Researcher: How does a small helical binder grip a surface that mixes exposed hydrophobic side chains with charged groups and backbone that needs hydrogen-bond partners? That is the problem at this site on a DUF3015 family protein from a Gammaproteobacteria bacterium.

The target sequence is MQTVIFAVFWLTSCAVIHPVSDSSEEVKQAQEVQVQDFITNNFSEMRSDMAVGNGKKLTGLAELLALKEEDKQRFYALTEADFNRLFVSPETTGEQLLINLRREMLMGNFSN

The starting minibinder, 77 residues long, is SDLSSMSAEELAEELKETAQELVDTIAKPPGPTPEVLKLLKAAEDILEAIENSGASEEMVRKAEQRVKNLRFVVAVQ

The two are predicted to dock like this:
Amino acid sequence: MQTVIFAVFWLTSCAVIHPVSDSSEEVKQAQEVQVQDFITNNFSEMRSDMAVGNGKKLTGLAELLALKEEDKQRFYALTEADFNRLFVSPETTGEQLLINLRREMLMGNFSN
Amino acid sequence: SDLSSMSAEELAEELKETAQELVDTIAKPPGPTPEVLKLLKAAEDILEAIENSGASEEMVRKAEQRVKNLRFVVAVQ
Repeated sequence: MQTVIFAVFWLTSCAVIHPVSDSSEEVKQAQEVQVQDFITNNFSEMRSDMAVGNGKKLTGLAELLALKEEDKQRFYALTEADFNRLFVSPETTGEQLLINLRREMLMGNFSN
Repeated sequence: SDLSSMSAEELAEELKETAQELVDTIAKPPGPTPEVLKLLKAAEDILEAIENSGASEEMVRKAEQRVKNLRFVVAVQ
């Protein structure tokens, strides 16, 4: 006879695990997941927006990346200018796009 | 419109507007429609006009990159 015991008794103790001074690493990782999901869910339109450096998905991406307003136009221009470095081949995936984008942004001196 | 009568700056703006119209038209699948192919042809013609307009090297490179991006987007659609 197989006995499965679920210990639900300690659910309340999980609420105490969040220290007041949480590290910025958890925030950055959550942001990166959110950015990746946005790119993946909007990939075709994102590609078209980046091709011309304009569009709703591209401006939404700039917001998720927390870009300063003063950096947004330069970011849009970068996606158009570096398009073939972002979309290296017809098989470029959303995961590869984010890797390529982070590399191009680093090269372009974005602080994010 | 008569591309040969336009300045390099007017041609660059026309290319930017045509590129935007192309990508807006592509958002509606399926594959490249006659309208998309007509817009791509228009973008190619504007690029040729820019190359013949006495535009700066930087302006020509930007226009070439924009049309190159459009070719890619149409090809992968």

Modeller: All the structures and changes in binding here are predictions, not measurements. From the binder's first helix, Gln20 hydrogen-bonds to target Asn54, and Val23 rests on target Ser48 and Val52. From its third helix, Gln65 meets target Ala81 and Asn84, Arg66 pairs with target Glu80, and Asn69 bonds to the target backbone. Binder Phe72 and Val76 cover a largely hydrophobic patch around target Pro90.

Researcher: What does E64Q do, in the binder's third helix?

Modeller: Predicted affinity is essentially unchanged. Neither glutamate nor glutamine makes a lasting contact with the target, which may be why removing the charge matters so little. The starting design remains the running best.

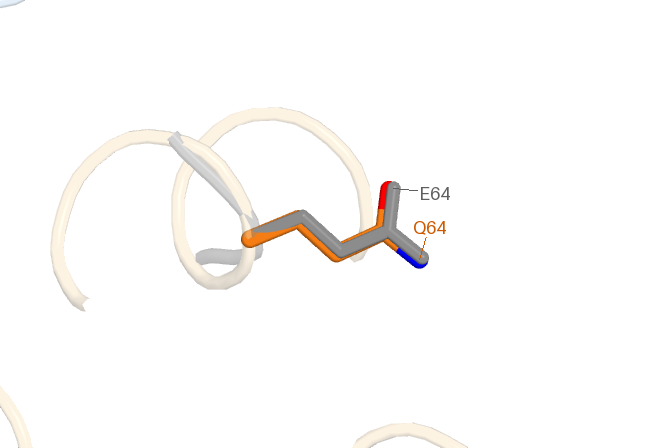
E64Q has no target residue near enough to draw; close-ups show the old side chain in gray, the new one in orange and target residues in blue. Dashes in these pictures mark polar contacts in a single prediction; the text goes by what most predictions agree on, which may be fewer bonds.

Researcher: And F72Q, further along that helix?

Modeller: The modelled interaction gets weaker. The phenylalanine ring lies against target Phe83, Phe87, Ser89 and Pro90. Glutamine keeps only Phe83 and adds a hydrogen bond to target Asn84, which apparently cannot repay the lost hydrophobic cover.

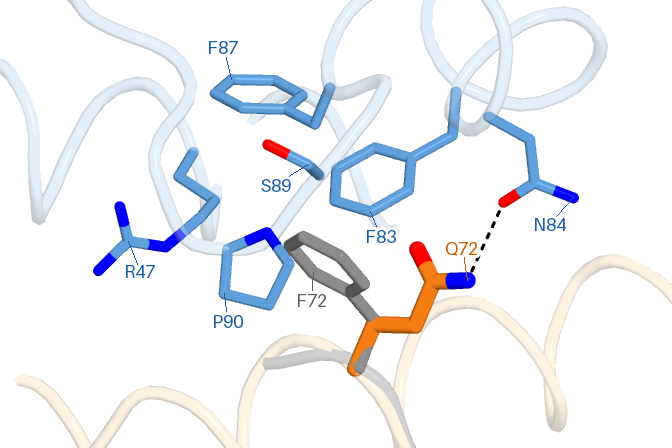
F72Q with target Arg47, Phe83, Asn84, Phe87, Ser89 and Pro90.

Researcher: What about reversing a charge in the same helix, with K68E?

Modeller: The modelled interface is about as good as before, and the edit is not kept. Lysine only grazes target Asn84, and glutamate finds no regular partner. Binder Gln65 loses its bond to Asn84 while binder Phe72 gains packing on target Arg47, changes that may offset each other.

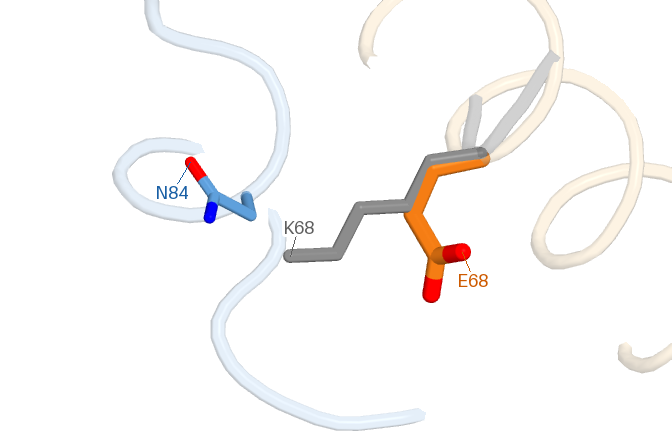
K68E beside target Asn84.

Researcher: How does I26R fare, in the first helix?

Modeller: It is expected to enhance affinity, and this variant becomes the running best. Isoleucine brushes target Ser48, whereas arginine has no persistent contact. Elsewhere, binder Arg66 gains a hydrogen bond to the backbone of target Val52 and packs on Val52 and Glu80. Binder Val23 leaves Ser48 and Val52, and binder Gln65 loses its Asn84 bond. The benefit seems indirect, perhaps from a shift in how the binder sits.

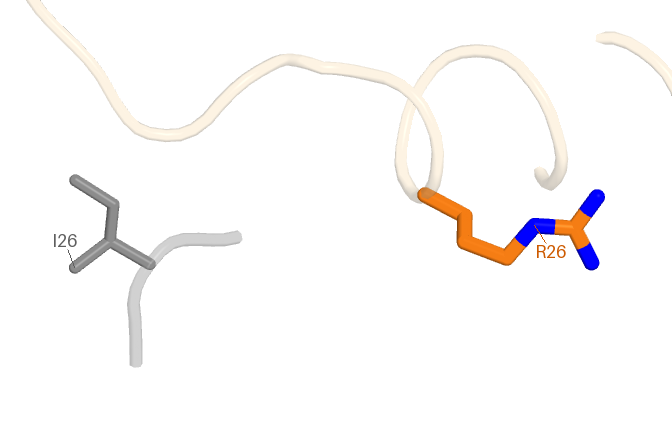
I26R, with the old binder superposed on the new pose and no target residue close enough to show.

Researcher: With Arg26 in place, what happens with R66K?

Modeller: The modelled interface deteriorates. Lysine preserves the salt bridge to target Glu80 and both the backbone bond and packing at Val52, but no longer packs on Glu80. New contacts from binder Ala19 to target Val52 and binder Arg26 to target Glu45 do not make up the difference. Arginine's broad, flat guanidinium group probably fits here in a way that charge alone cannot.

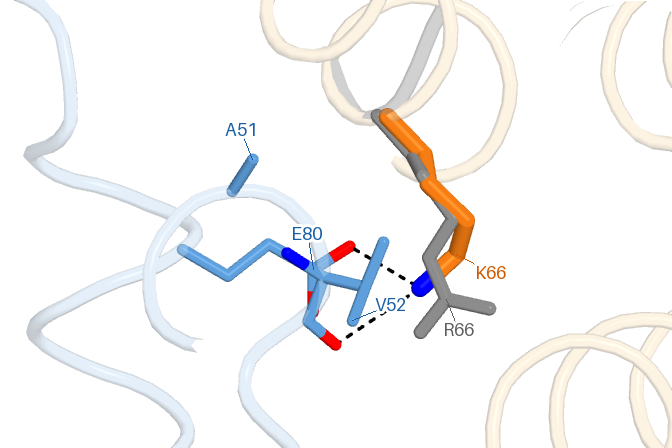
R66K with target Ala51, Val52 and Glu80.

Researcher: And K62F, a turn earlier in the third helix?

Modeller: That is expected to reduce affinity. Lysine makes only glancing contact with target Glu80, while phenylalanine packs against it. A nonpolar ring is a poor partner for a carboxylate, so the added contact may be worth less than a positive charge nearby.

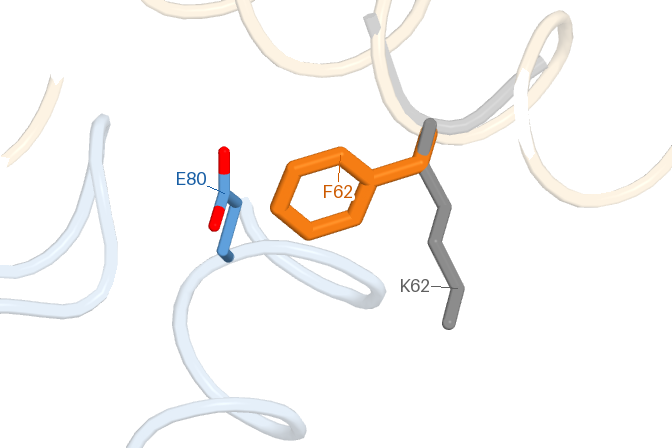
K62F next to target Glu80.

Researcher: What does R66H give?

Modeller: A much weaker modelled interaction. Histidine hydrogen-bonds to target Glu80 and packs on it, but the salt bridge and this position's contacts with Val52 disappear. Binder Leu70 also loses Val52, although binder Val23 returns to Ser48 and Val52 and binder Arg26 bonds to Ser48. Histidine is shorter and mostly neutral, which plausibly explains why it does worse than lysine.

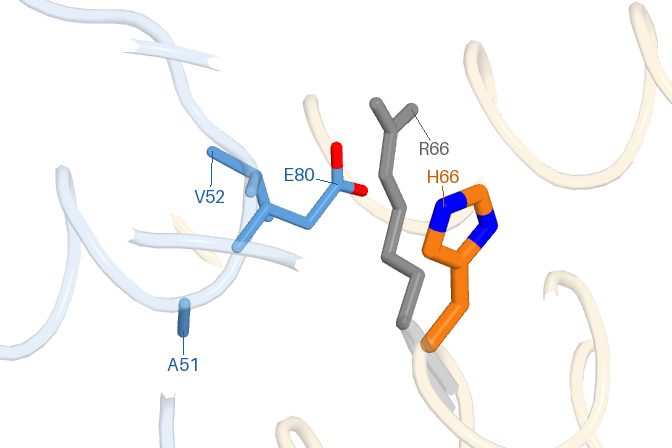
R66H with target Ala51, Val52 and Glu80.

Researcher: N69Q lengthens a third-helix side chain by one methylene. What follows?

Modeller: The modelled interface deteriorates sharply. Asparagine hydrogen-bonds to the backbone of target Ala51 and Glu80, linking separate stretches of the target, and packs on Ala51 and Phe83. With glutamine, the binder cannot be placed reliably, so its new contacts are unknown. Backbone partners have little freedom to move, and the longer amide may simply overshoot them.

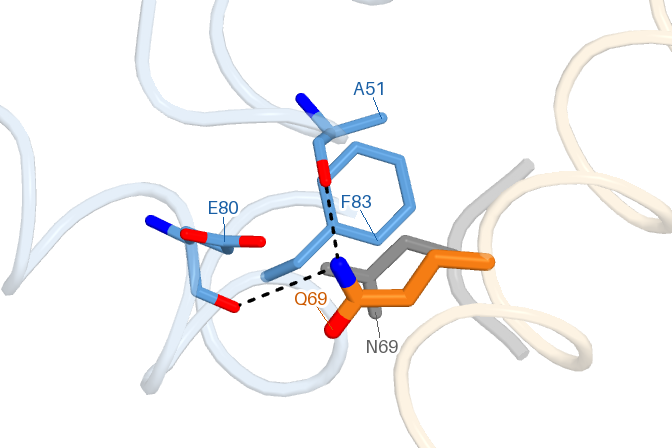
N69Q with target Ala51, Glu80 and Phe83.

Researcher: How about V76L, in the loop after the third helix?

Modeller: It is expected to reduce affinity. Leucine lies against target Arg47 and Pro90 just as valine does, so the contacts do not explain the loss. The extra bulk may fit less well.

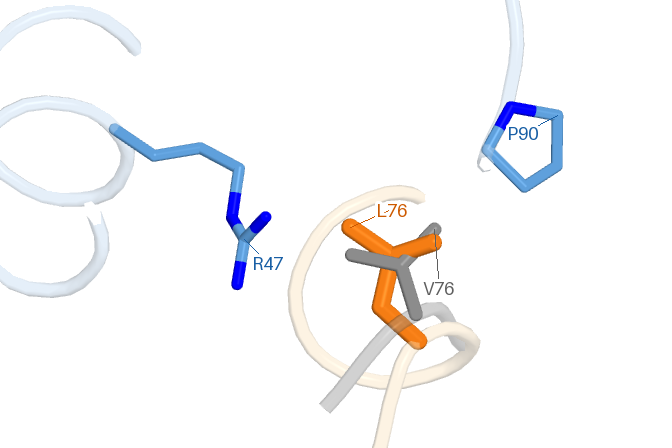
V76L with target Arg47 and Pro90.

Researcher: Back in the third helix, what does L70Q do?

Modeller: The modelled interaction gets far weaker. In the running best, leucine packs on target Val52, a natural pairing of aliphatic groups. Glutamine hardly reaches it, and binder Arg66 loses its Val52 backbone bond and its packing on Glu80. Leucine may both cover the valine and support neighbouring binder residues.

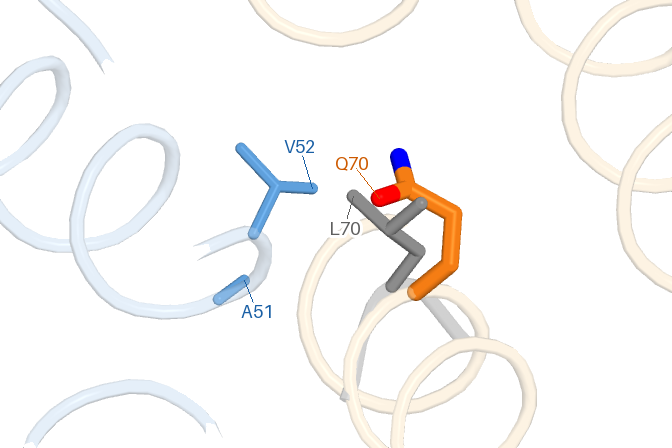
L70Q with target Ala51 and Val52.

Researcher: And a large aromatic there, L70W?

Modeller: That is expected to reduce affinity greatly. Tryptophan packs on target Ser48 as well as Val52, binder Val23 gains Val52, and binder Arg26 meets target Glu45. However, binder Arg66 loses its hold on Val52. The indole may crowd the site, suggesting that shape matters as well as hydrophobicity.

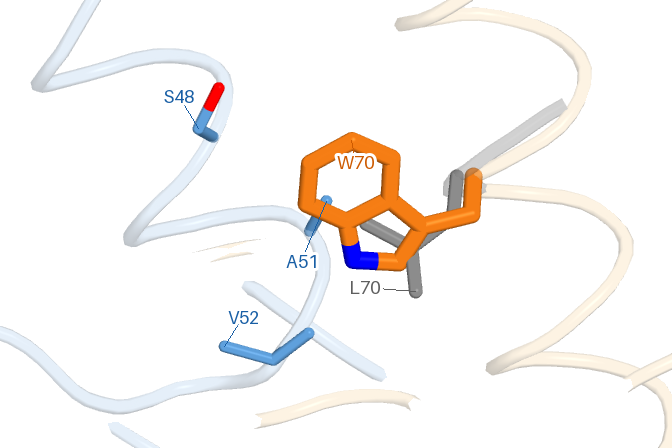
L70W with target Ser48, Ala51 and Val52.

Researcher: What about L70K?

Modeller: The modelled interface again deteriorates markedly. Lysine only skims target Ala51 and Val52, replacing leucine's packing with a charge beside nonpolar side chains. Together, these variants suggest a need for a medium-sized hydrophobic residue.

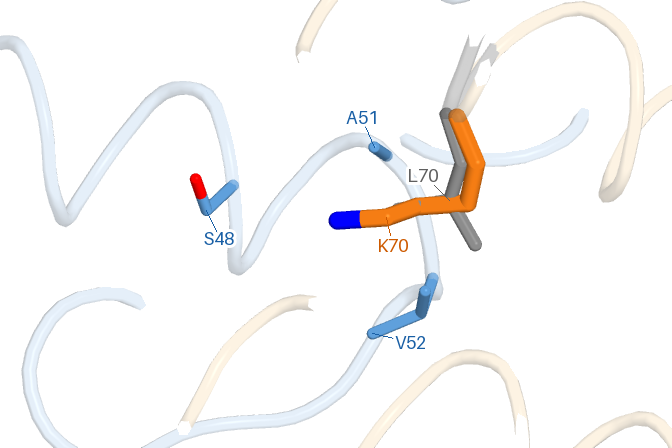
L70K with target Ser48, Ala51 and Val52.

Researcher: How does V76I compare with the running best?

Modeller: Its modelled interaction is weaker. Isoleucine retains valine's branching and the same partners, target Arg47 and Pro90, so the contacts again give no reason. Both isoleucine and leucine add a carbon, which hints that space is limited.

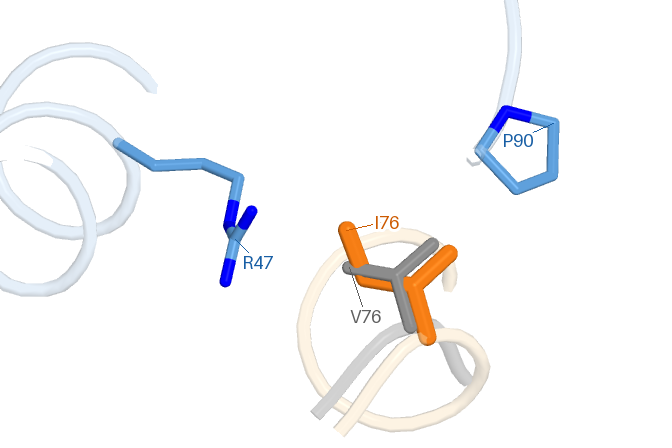
V76I with target Arg47 and Pro90.

Researcher: What happens with P29R, in the loop after the first helix?

Modeller: The modelled interface improves greatly, and this variant, carrying I26R/P29R, becomes the running best. Neither proline nor arginine holds a contact with the target. Binder Val23 regains target Ser48 and Val52, while binder Arg66 and Leu70 let go of Val52. Those exchanges do not account for so large a gain. Removing proline may free the loop, or the added charge may help at a distance.

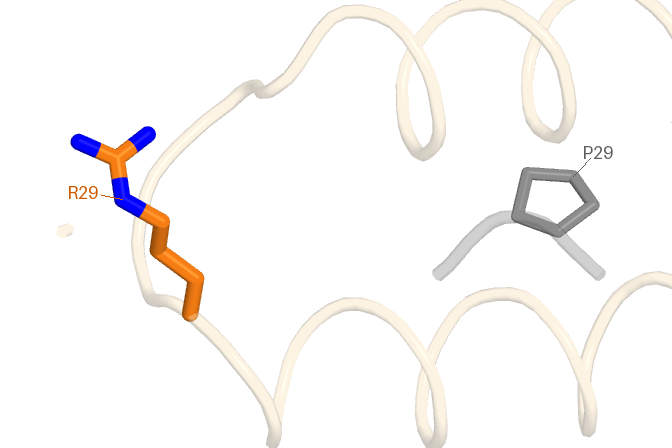
P29R, with the old binder superposed on the new pose and no target residue within drawing range.

Researcher: On that background, what does A19G do in the first helix?

Modeller: The modelled interaction stays about the same, so alanine is retained. Both residues sit at the fringe of target Val52, and the methyl group seems to contribute little. Binder Arg66 recovers its backbone bond and packing at Val52, with no evident net benefit.

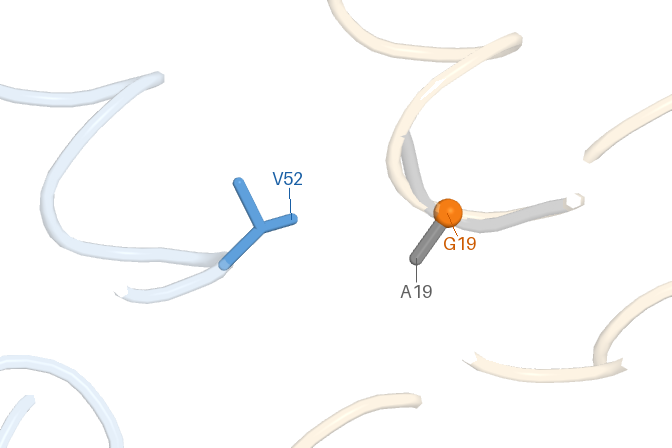
A19G beside target Val52.

Researcher: And S4E, in the loop at the binder's N-terminus?

Modeller: It is expected to reduce affinity substantially. Neither serine nor glutamate engages the target consistently. Binder Arg66 and Leu70 regain target Val52, while binder Val23 loses Ser48 and Val52. A similar exchange accompanies the favorable I26R edit, so the contacts leave this result unexplained. Added negative charge could contribute, although K68E is tolerated.

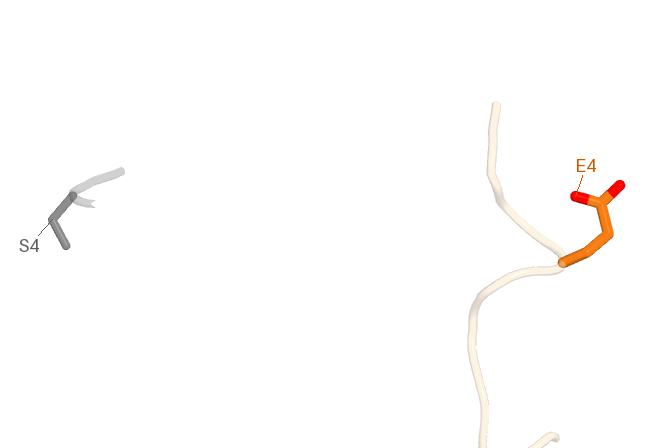
S4E, with the old binder superposed on the new pose and no target residue near enough to appear.

Researcher: Which design comes out best overall?

Modeller: The I26R/P29R variant, which is expected to enhance affinity greatly over the start. Its sequence is SDLSSMSAEELAEELKETAQELVDTRAKRPGPTPEVLKLLKAAEDILEAIENSGASEEMVRKAEQRVKNLRFVVAVQ

Its interface is confidently predicted and keeps the starting contacts. Binder Arg26 lies near target Arg47, a potentially repulsive pairing, and neither new arginine has a stable attractive contact with the target.

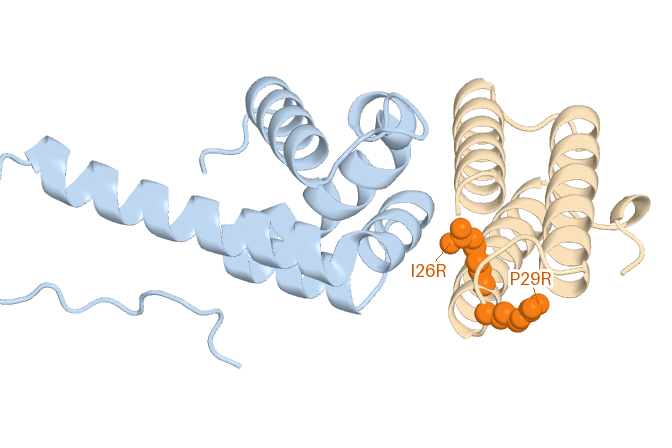
The whole final complex, with the target in pale blue, the binder in pale orange and the side chains that differ from the start as orange spheres.

Researcher: So what does this target want from a binder?

Modeller: The predictions favor a closely fitted third helix: arginine at binder position 66 for target Glu80, a short amide at 69 for the backbone of Ala51 and Glu80, leucine at 70 near Val52, and phenylalanine at 72 against Phe83, Phe87 and Pro90. Just beyond it, compact valine at 76 suits Arg47 and Pro90. Binder Gln20, Val23 and Gln65 complete the interface, though no variant tests them directly. Arginines at 26 and 29 help, apparently indirectly, while 19, 64 and 68 tolerate the edits tried.

The predictions argue against lengthening 69 or 76, putting lysine or histidine at 66, making 70 or 72 polar, enlarging 70, or placing phenylalanine at 62 or glutamate at 4. Here the size and chemistry of a side chain appear to matter more than how many neighbours it touches.